# A nanobody against a DUF1579 protein from Agarivorans

The target is a DUF1579 domain-containing protein from Agarivorans, and the sequence used may represent just one domain. Its site combines β-strands with neighbouring loops. The binder is a 118-residue nanobody, numbered sequentially along the chain.

Target sequence: MKLSILLLPFLLTSGLLHAQDAINLDSLIGLWGSSEDQGQSIWGYDQYNADGTINSWGTFPDSIADFRIDGRYEISGELGTTICLTISRTSHPEILPVGTQWCDQIISISEDEFVYQDPDGEQHVLYRQKVGEAYY

Starting nanobody: EVQLVESGGGLVQPGGSLRLSCAASDYISKILFMGWYRQAPGKGREFVAAITSGGTTYYADSVKGRFTISRDNSKNTVYLQMNSLRAEDTAVYYCAALKATTGLTFYWGQGTQVTVSS

Computed backbone of the complex, before any changes:
Amino acid sequence: MKLSILLLPFLLTSGLLHAQDAINLDSLIGLWGSSEDQGQSIWGYDQYNADGTINSWGTFPDSIADFRIDGRYEISGELGTTICLTISRTSHPEILPVGTQWCDQIISISEDEFVYQDPDGEQHVLYRQKVGEAYY
Amino acid sequence: EVQLVESGGGLVQPGGSLRLSCAASDYISKILFMGWYRQAPGKGREFVAAITSGGTTYYADSVKGRFTISRDNSKNTVYLQMNSLRAEDTAVYYCAALKATTGLTFYWGQGTQVTVSS
Repeated sequence: MKLSILLLPFLLTSGLLHAQDAINLDSLIGLWGSSEDQGQSIWGYDQYNADGTINSWGTFPDSIADFRIDGRYEISGELGTTICLTISRTSHPEILPVGTQWCDQIISISEDEFVYQDPDGEQHVLYRQKVGEAYY
Repeated sequence: EVQLVESGGGLVQPGGSLRLSCAASDYISKILFMGWYRQAPGKGREFVAAITSGGTTYYADSVKGRFTISRDNSKNTVYLQMNSLRAEDTAVYYCAALKATTGLTFYWGQGTQVTVSS
């Protein structure tokens, strides 16, 4: 009797449903925060705009330098889960020159968290912030 | 998971020198800068030095002229040459790296003890 097969499809279905149900690309719009302590303190902010632009600012930990970085984001890939950022303006051209691009994979976007995976296979979390809690 | 691994800490007399090294335990793509922070007992973590992917260096005022940060361009490895060491340089020294990701990502090492004592 292969009752263990029923458990495998259930686990796979739950994983697929969670990933597909959690991805709402309209939910990307807004203010997100980078944190070393699960959102309790924020060192950097990313404003995602409906026109495809992003504005990023903050202070590198721990107070190395203030930064202002602008760019565009694009969503692509077969499942619409690839996010690519291209720098259009930077306060630190020696680190992030204009035209620098990188891409990550969106894992989920919720009311509270934006989870993505980088090309090295590591997952990262950004924490939703209230609009107006930090200014560009 | 990827970790930054520090080495080169130890006990040294005032006026002495130490060289710290930090390497990633595995490859990290798109490192934007690497640097050093330190934490003395009963104090907060403070910035020491950093070097960007473009080669620009930054130093805390307290170490400028005594410490030199450098990087091996063929490896994700940084060095901190610490000269003219003083008792106030006694701390755990942490390596840090910033990686280009959607939200920019910091990695922290476990720390290495530097003790300056006569």

The target's strands present aromatic residues such as Trp102, Phe114 and Tyr116 alongside the acidic Asp104, Asp118 and Glu122. Its loops add Phe60, Pro61 and Ile95, with further negative charge from Glu36, Glu94 and Asp120.

All structures and effects on binding here are computed predictions, not measurements. Each variant is built from, and compared with, the current lead, the best design up to that point.

## 1. Positions 29 and 102

Given aspartate in place of Ser29 and valine in place of Thr102, the binder is predicted to bind better. In CDR3, Val102 gives up threonine's side-chain hydrogen bond to target Asp104 but keeps the backbone one. It still rests against target Phe114 and Tyr116 and now reaches Leu85, a largely nonpolar setting that plausibly favors a methyl over a hydroxyl. In CDR1, Asp29 loses serine's hydrogen bonds to target Asp120. This variant alone cannot divide the credit, and both substitutions pass into the new lead.

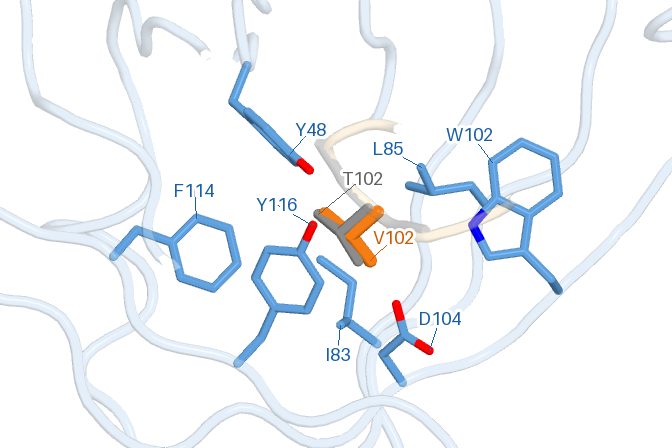
Valine in place of Thr102 near target Leu85, Asp104, Phe114 and Tyr116, with the old side chain gray, the new one orange and target residues blue. Throughout, dashed lines are the polar contacts of just the one model drawn; the discussion ignores those that don't recur across predictions.

## 2. Position 103

Relative to the current lead, valine in place of Gly103 sharply lowers predicted affinity. The backbone of this CDR3 glycine hydrogen-bonds to target Ser34 and Tyr116, whereas the variant yields no reliable model of the complex. A branched side chain probably crowds this close approach or disfavors the required backbone shape. Glycine stays.

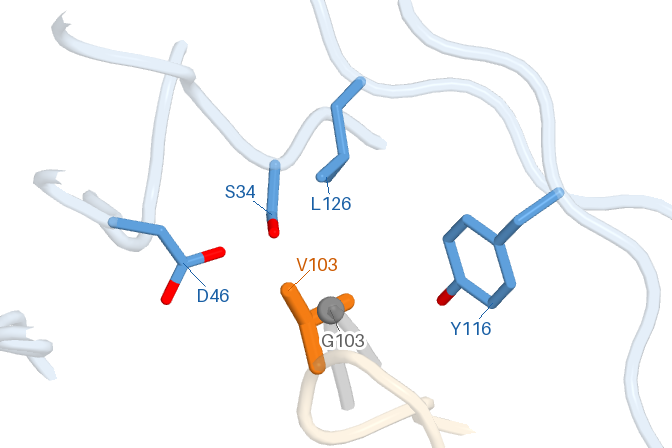
Valine in place of Gly103, with target Ser34, Asp46, Tyr116 and Leu126.

## 3. Positions 101 and 107

With isoleucine in place of Thr101 and leucine in place of Tyr107, the modelled complex is far weaker than the lead's. In the lead's CDR3, Thr101 hydrogen-bonds to target Tyr116 and, through its backbone, to Trp102, while Tyr107 hydrogen-bonds to target Glu122. The variant cannot be placed with confidence. Losing the hydroxyls may explain the decline, but either substitution could be responsible, and neither is kept.

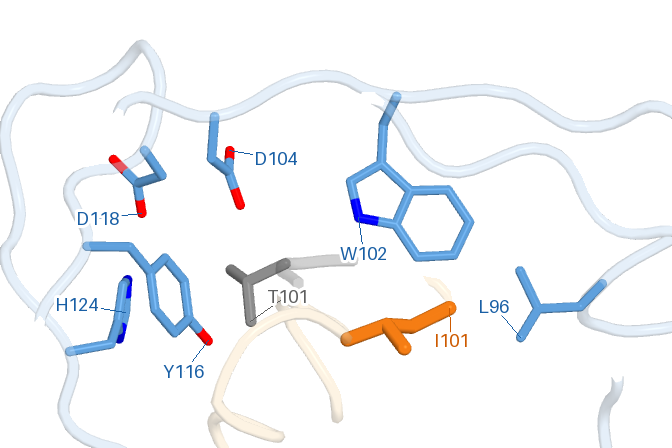
Isoleucine in place of Thr101, laid onto the earlier design's pose, near target Trp102, Tyr116 and His124.

## 4. Positions 32 and 101

In silico, affinity declines with glutamate in place of Leu32 and tyrosine in place of Thr101. In CDR1, Leu32 lies against target Ile95 and Leu96, while Glu32 retains only Leu96 and brings charge to a nonpolar patch. Tyr101 keeps the backbone bond to target Trp102 and reaches Asp118, but loses the hydrogen bond to Tyr116. Binder Lys99 also loses its salt bridge to target Asp118, perhaps disturbed by the ring. The causes cannot be separated, and the lead stands.

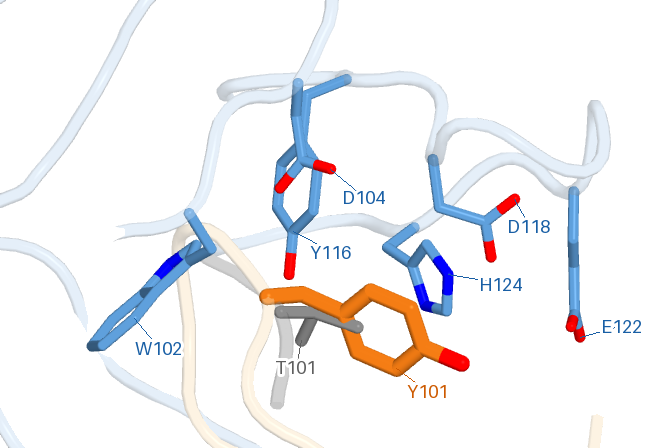
Tyrosine in place of Thr101, with target Trp102, Tyr116, Asp118 and His124.

## 5. Position 27

For isoleucine in place of Tyr27, the prediction is essentially no change in binding. This CDR1 tyrosine has no persistent contact with the target, and isoleucine only grazes target Asp120. The position appears peripheral, and tyrosine remains.

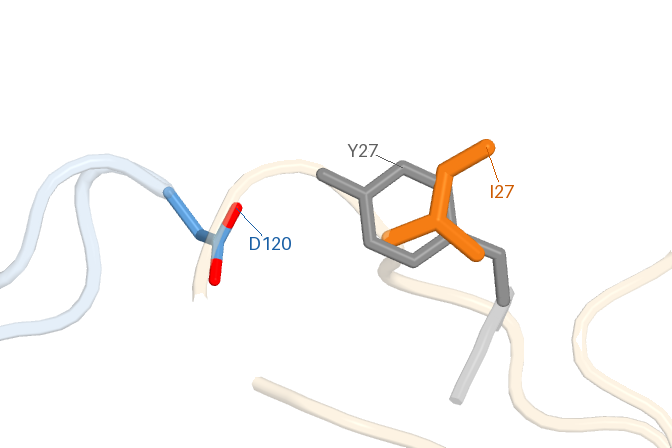
Isoleucine in place of Tyr27, beside target Asp120.

## 6. Positions 33 and 106

If the binder receives leucine in place of Phe33 and arginine in place of Phe106, it will likely bind better, according to the model. In CDR3, Phe106 lies against target Pro61 and Ile64. Arg106 keeps Pro61, leaves Ile64 and forms a salt bridge with target Glu36, suggesting that a polar group suits this spot. In CDR1, Leu33 retains target Ile95 but also releases Ile64. Nearby contacts shift too, with binder Tyr58 meeting Ile64 and binder Leu32 leaving Ile95. The gain belongs to the pair, and both enter the lead.

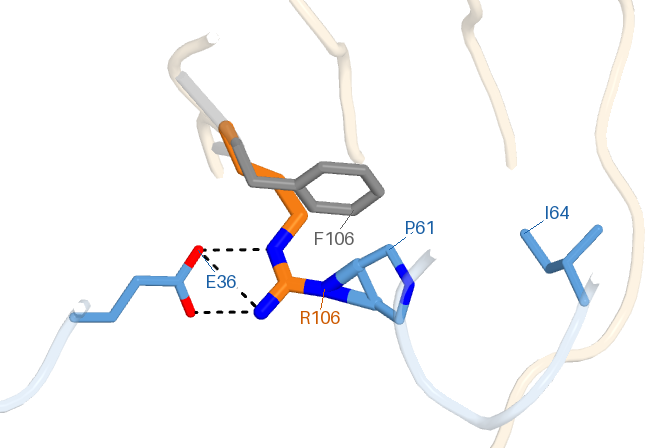
Arginine in place of Phe106, with target Glu36, Pro61 and Ile64.

## 7. Positions 26 and 106

Against this new baseline, asparagine in place of both Asp26 and Arg106 leaves predicted affinity about level. In CDR1, Asn26 removes a negative charge close to target Asp120. Asn106 replaces the salt bridge to target Glu36 with a hydrogen bond. A neutral polar partner may therefore be enough for Glu36, although the two effects could offset each other. Neither substitution is adopted.

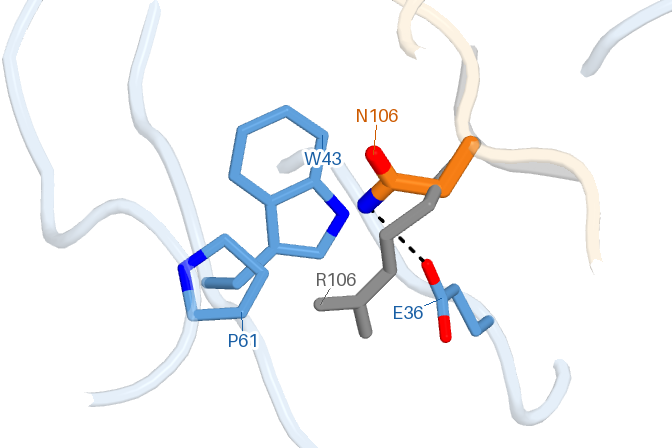
Asparagine in place of Arg106, with target Glu36, Trp43 and Pro61.

## 8. Position 58

The variant with threonine in place of Tyr58 is computed to bind about as tightly as the lead. This CDR2 tyrosine leans on target Ile64 and hydrogen-bonds to Glu94, and the shorter threonine maintains neither contact. They seem to contribute little, a reminder that a visible hydrogen bond need not add net stability. The lead keeps tyrosine.

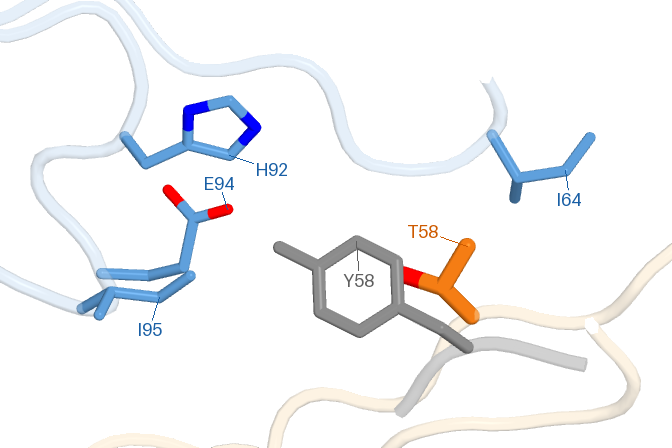
Threonine in place of Tyr58, with target Ile64, His92, Glu94 and Ile95.

## 9. Position 98

Modelled affinity falls with serine in place of Leu98. The CDR3 leucine sits against target Phe60, whereas serine makes no lasting target contact, and binder Thr56 also loses touch with target Glu94. A small polar side chain probably leaves the aromatic ring poorly covered. Leucine is retained.

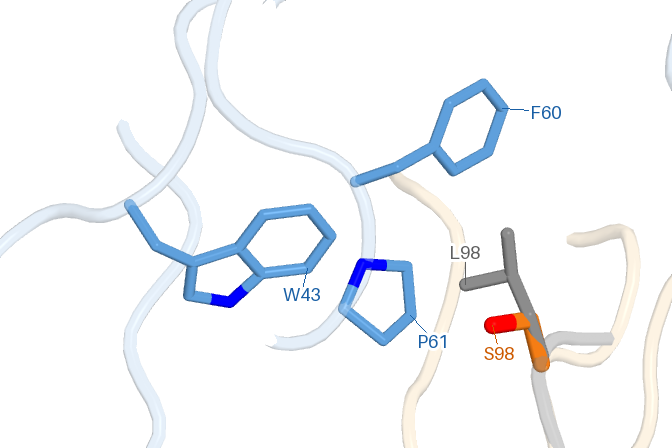
Serine in place of Leu98, with target Trp43, Phe60 and Pro61.

## 10. Position 26

Asparagine in place of Asp26, now on its own, has no appreciable predicted effect on binding. It removes the like-charge pairing with target Asp120 without forming a steady contact. That repulsion appears mild, which also makes it less likely that this substitution masked a cost of Asn106 in variant 7. The lead is unchanged.

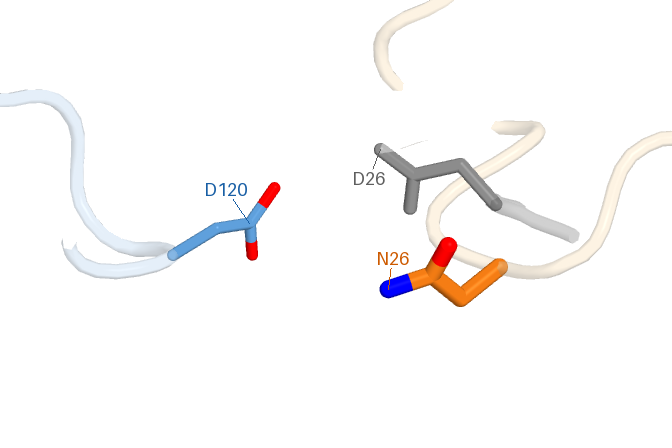
Asparagine in place of Asp26, beside target Asp120.

## 11. Position 100

Given leucine in place of Ala100, the binder is expected to hold the target more tightly. Both side chains meet target Trp102 from CDR3, and the only other change is that binder Arg106 leaves target Pro61. No new partner explains the gain, but leucine plausibly buries more of the indole ring than alanine's methyl can. Leu100 joins the lead.

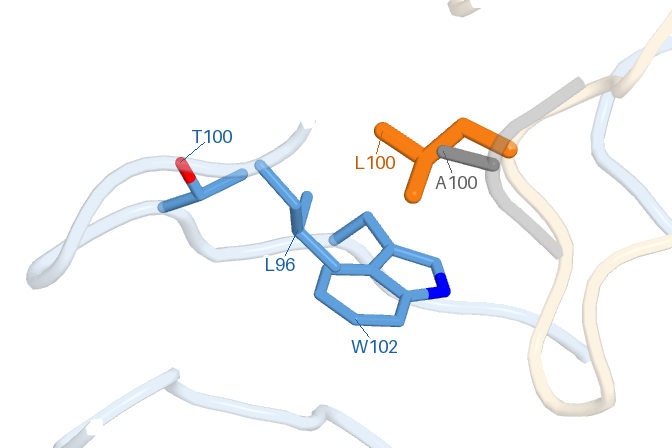
Leucine in place of Ala100, with target Leu96, Thr100 and Trp102.

## 12. Position 29

Compared with the current lead, serine in place of Asp29 keeps predicted affinity near baseline. This reversion restores backbone and side-chain hydrogen bonds to target Asp120, where aspartate has no stable contact. Their return makes little difference, which points to Val102 as the likelier source of the gain in variant 1, although the background has since changed. Asp29 stays.

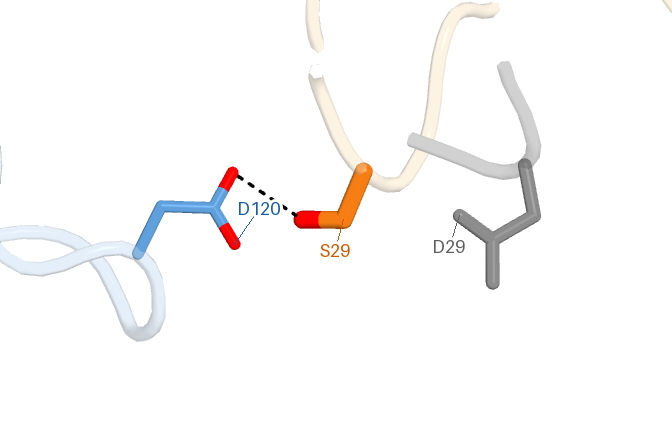
Serine in place of Asp29 beside target Asp120, with the old binder laid onto the new pose.

## 13. Positions 29 and 105

With serine in place of Asp29 and valine in place of Thr105, the modelled complex is about as tight as the lead's. Ser29 again hydrogen-bonds to target Asp120. In CDR3, Val105 stays against target His124 but loses threonine's hydrogen bond to it. Since Ser29 alone changes little, this hydroxyl appears dispensable. Neither substitution is carried forward.

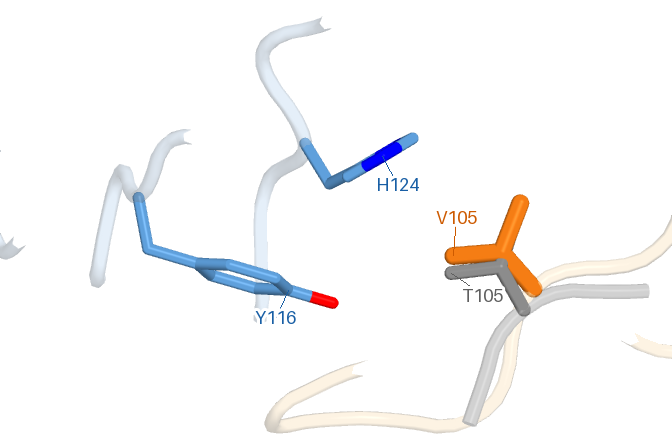
Valine in place of Thr105, with target Tyr116 and His124.

## 14. Positions 105 and 106

In silico, affinity is on par with the lead when the binder has lysine in place of Thr105 and asparagine in place of Arg106. Lys105 lies along target His124 without the hydrogen bond. Asn106 trades the salt bridge to target Glu36 for a hydrogen bond, and contact with Trp43 for Pro61. Elsewhere, binder Arg45 gains a salt bridge to target Asp62, which may compensate. Both positions again seem tolerant, and the lead stands.

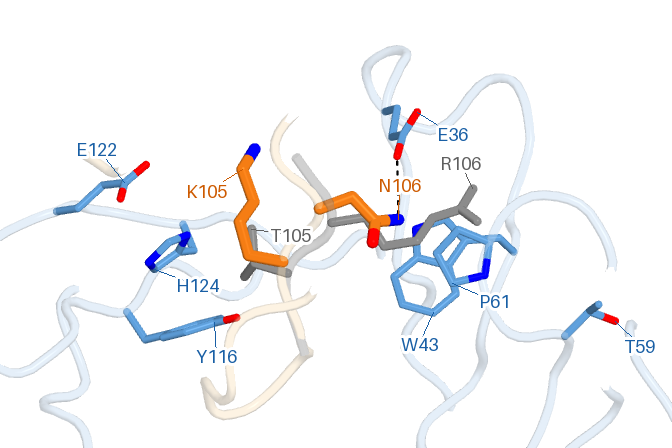
Lysine in place of Thr105 and asparagine in place of Arg106, with target Glu36, Trp43, Pro61 and His124.

## 15. Positions 56 and 102

For isoleucine in place of Thr56 and glycine in place of Val102, the prediction is much weaker binding. In CDR2, Thr56 rests on target Glu94, which isoleucine merely brushes. Gly102 loses valine's contact with target Phe114 and its backbone bond to Asp104, and only skims Leu85 and Tyr116. Binder Gly103 also loses its bond to target Ser34. An emptied pocket and a looser CDR3 are the likelier cause, though Ile56 may contribute. Neither is kept.

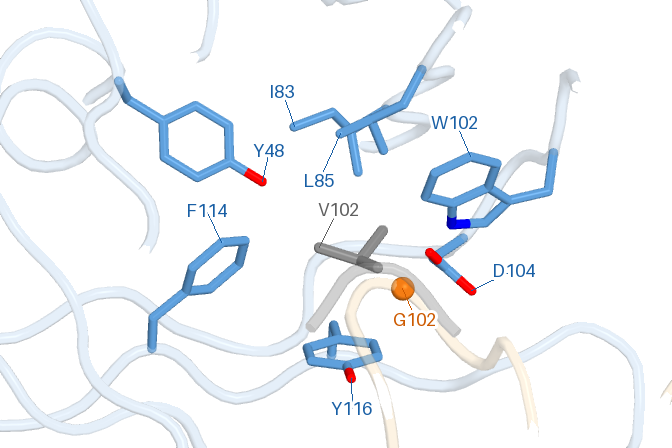
Glycine in place of Val102, with target Leu85, Asp104, Phe114 and Tyr116.

## What the target favors

The best design overall is variant 11, which differs from the start by Asp29, Leu33, Leu100, Val102 and Arg106. Its interface is modelled with confidence, and it is predicted to bind far better than the starting nanobody.

Final sequence: EVQLVESGGGLVQPGGSLRLSCAASDYIDKILLMGWYRQAPGKGREFVAAITSGGTTYYADSVKGRFTISRDNSKNTVYLQMNSLRAEDTAVYYCAALKLTVGLTRYWGQGTQVTVSS

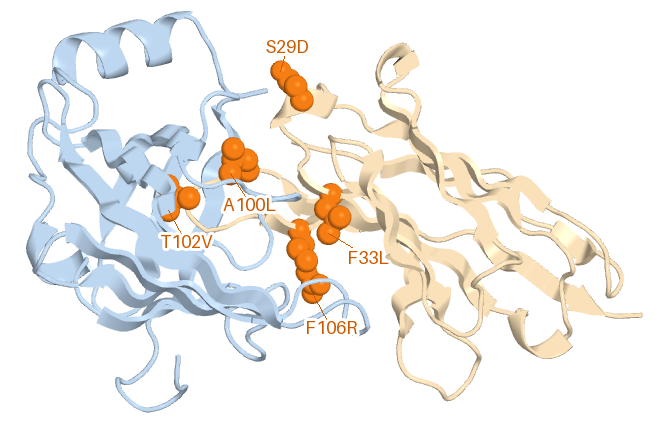
The whole final complex, with the target pale blue, the binder pale orange and the side chains that differ from the start as orange spheres.

The predictions favor an interface carried by binder residues 98 to 103 in CDR3. They prefer leucine at 98 against target Phe60, leucine at 100 against target Trp102, and a compact nonpolar residue such as valine at 102 among target Leu85, Phe114 and Tyr116. Glycine at 103 appears necessary for its close backbone bonds to target Ser34 and Tyr116. Thr101 and Tyr107 are best preserved, although they were replaced only in paired substitutions. Lys99, never varied, supplies salt bridges to target Asp118 and Asp120.

At binder position 106, either arginine or asparagine serves as a polar partner for target Glu36. Positions 26, 27, 29, 58 and 105 tolerate the alternatives tried, and adding hydrogen bonds or relieving repulsion at target Asp120 brings no predicted gain. The models argue against bulk at 103, against shrinking the nonpolar side chains at 98 and 102, and, less certainly, against large residues at 101 or charge at 32.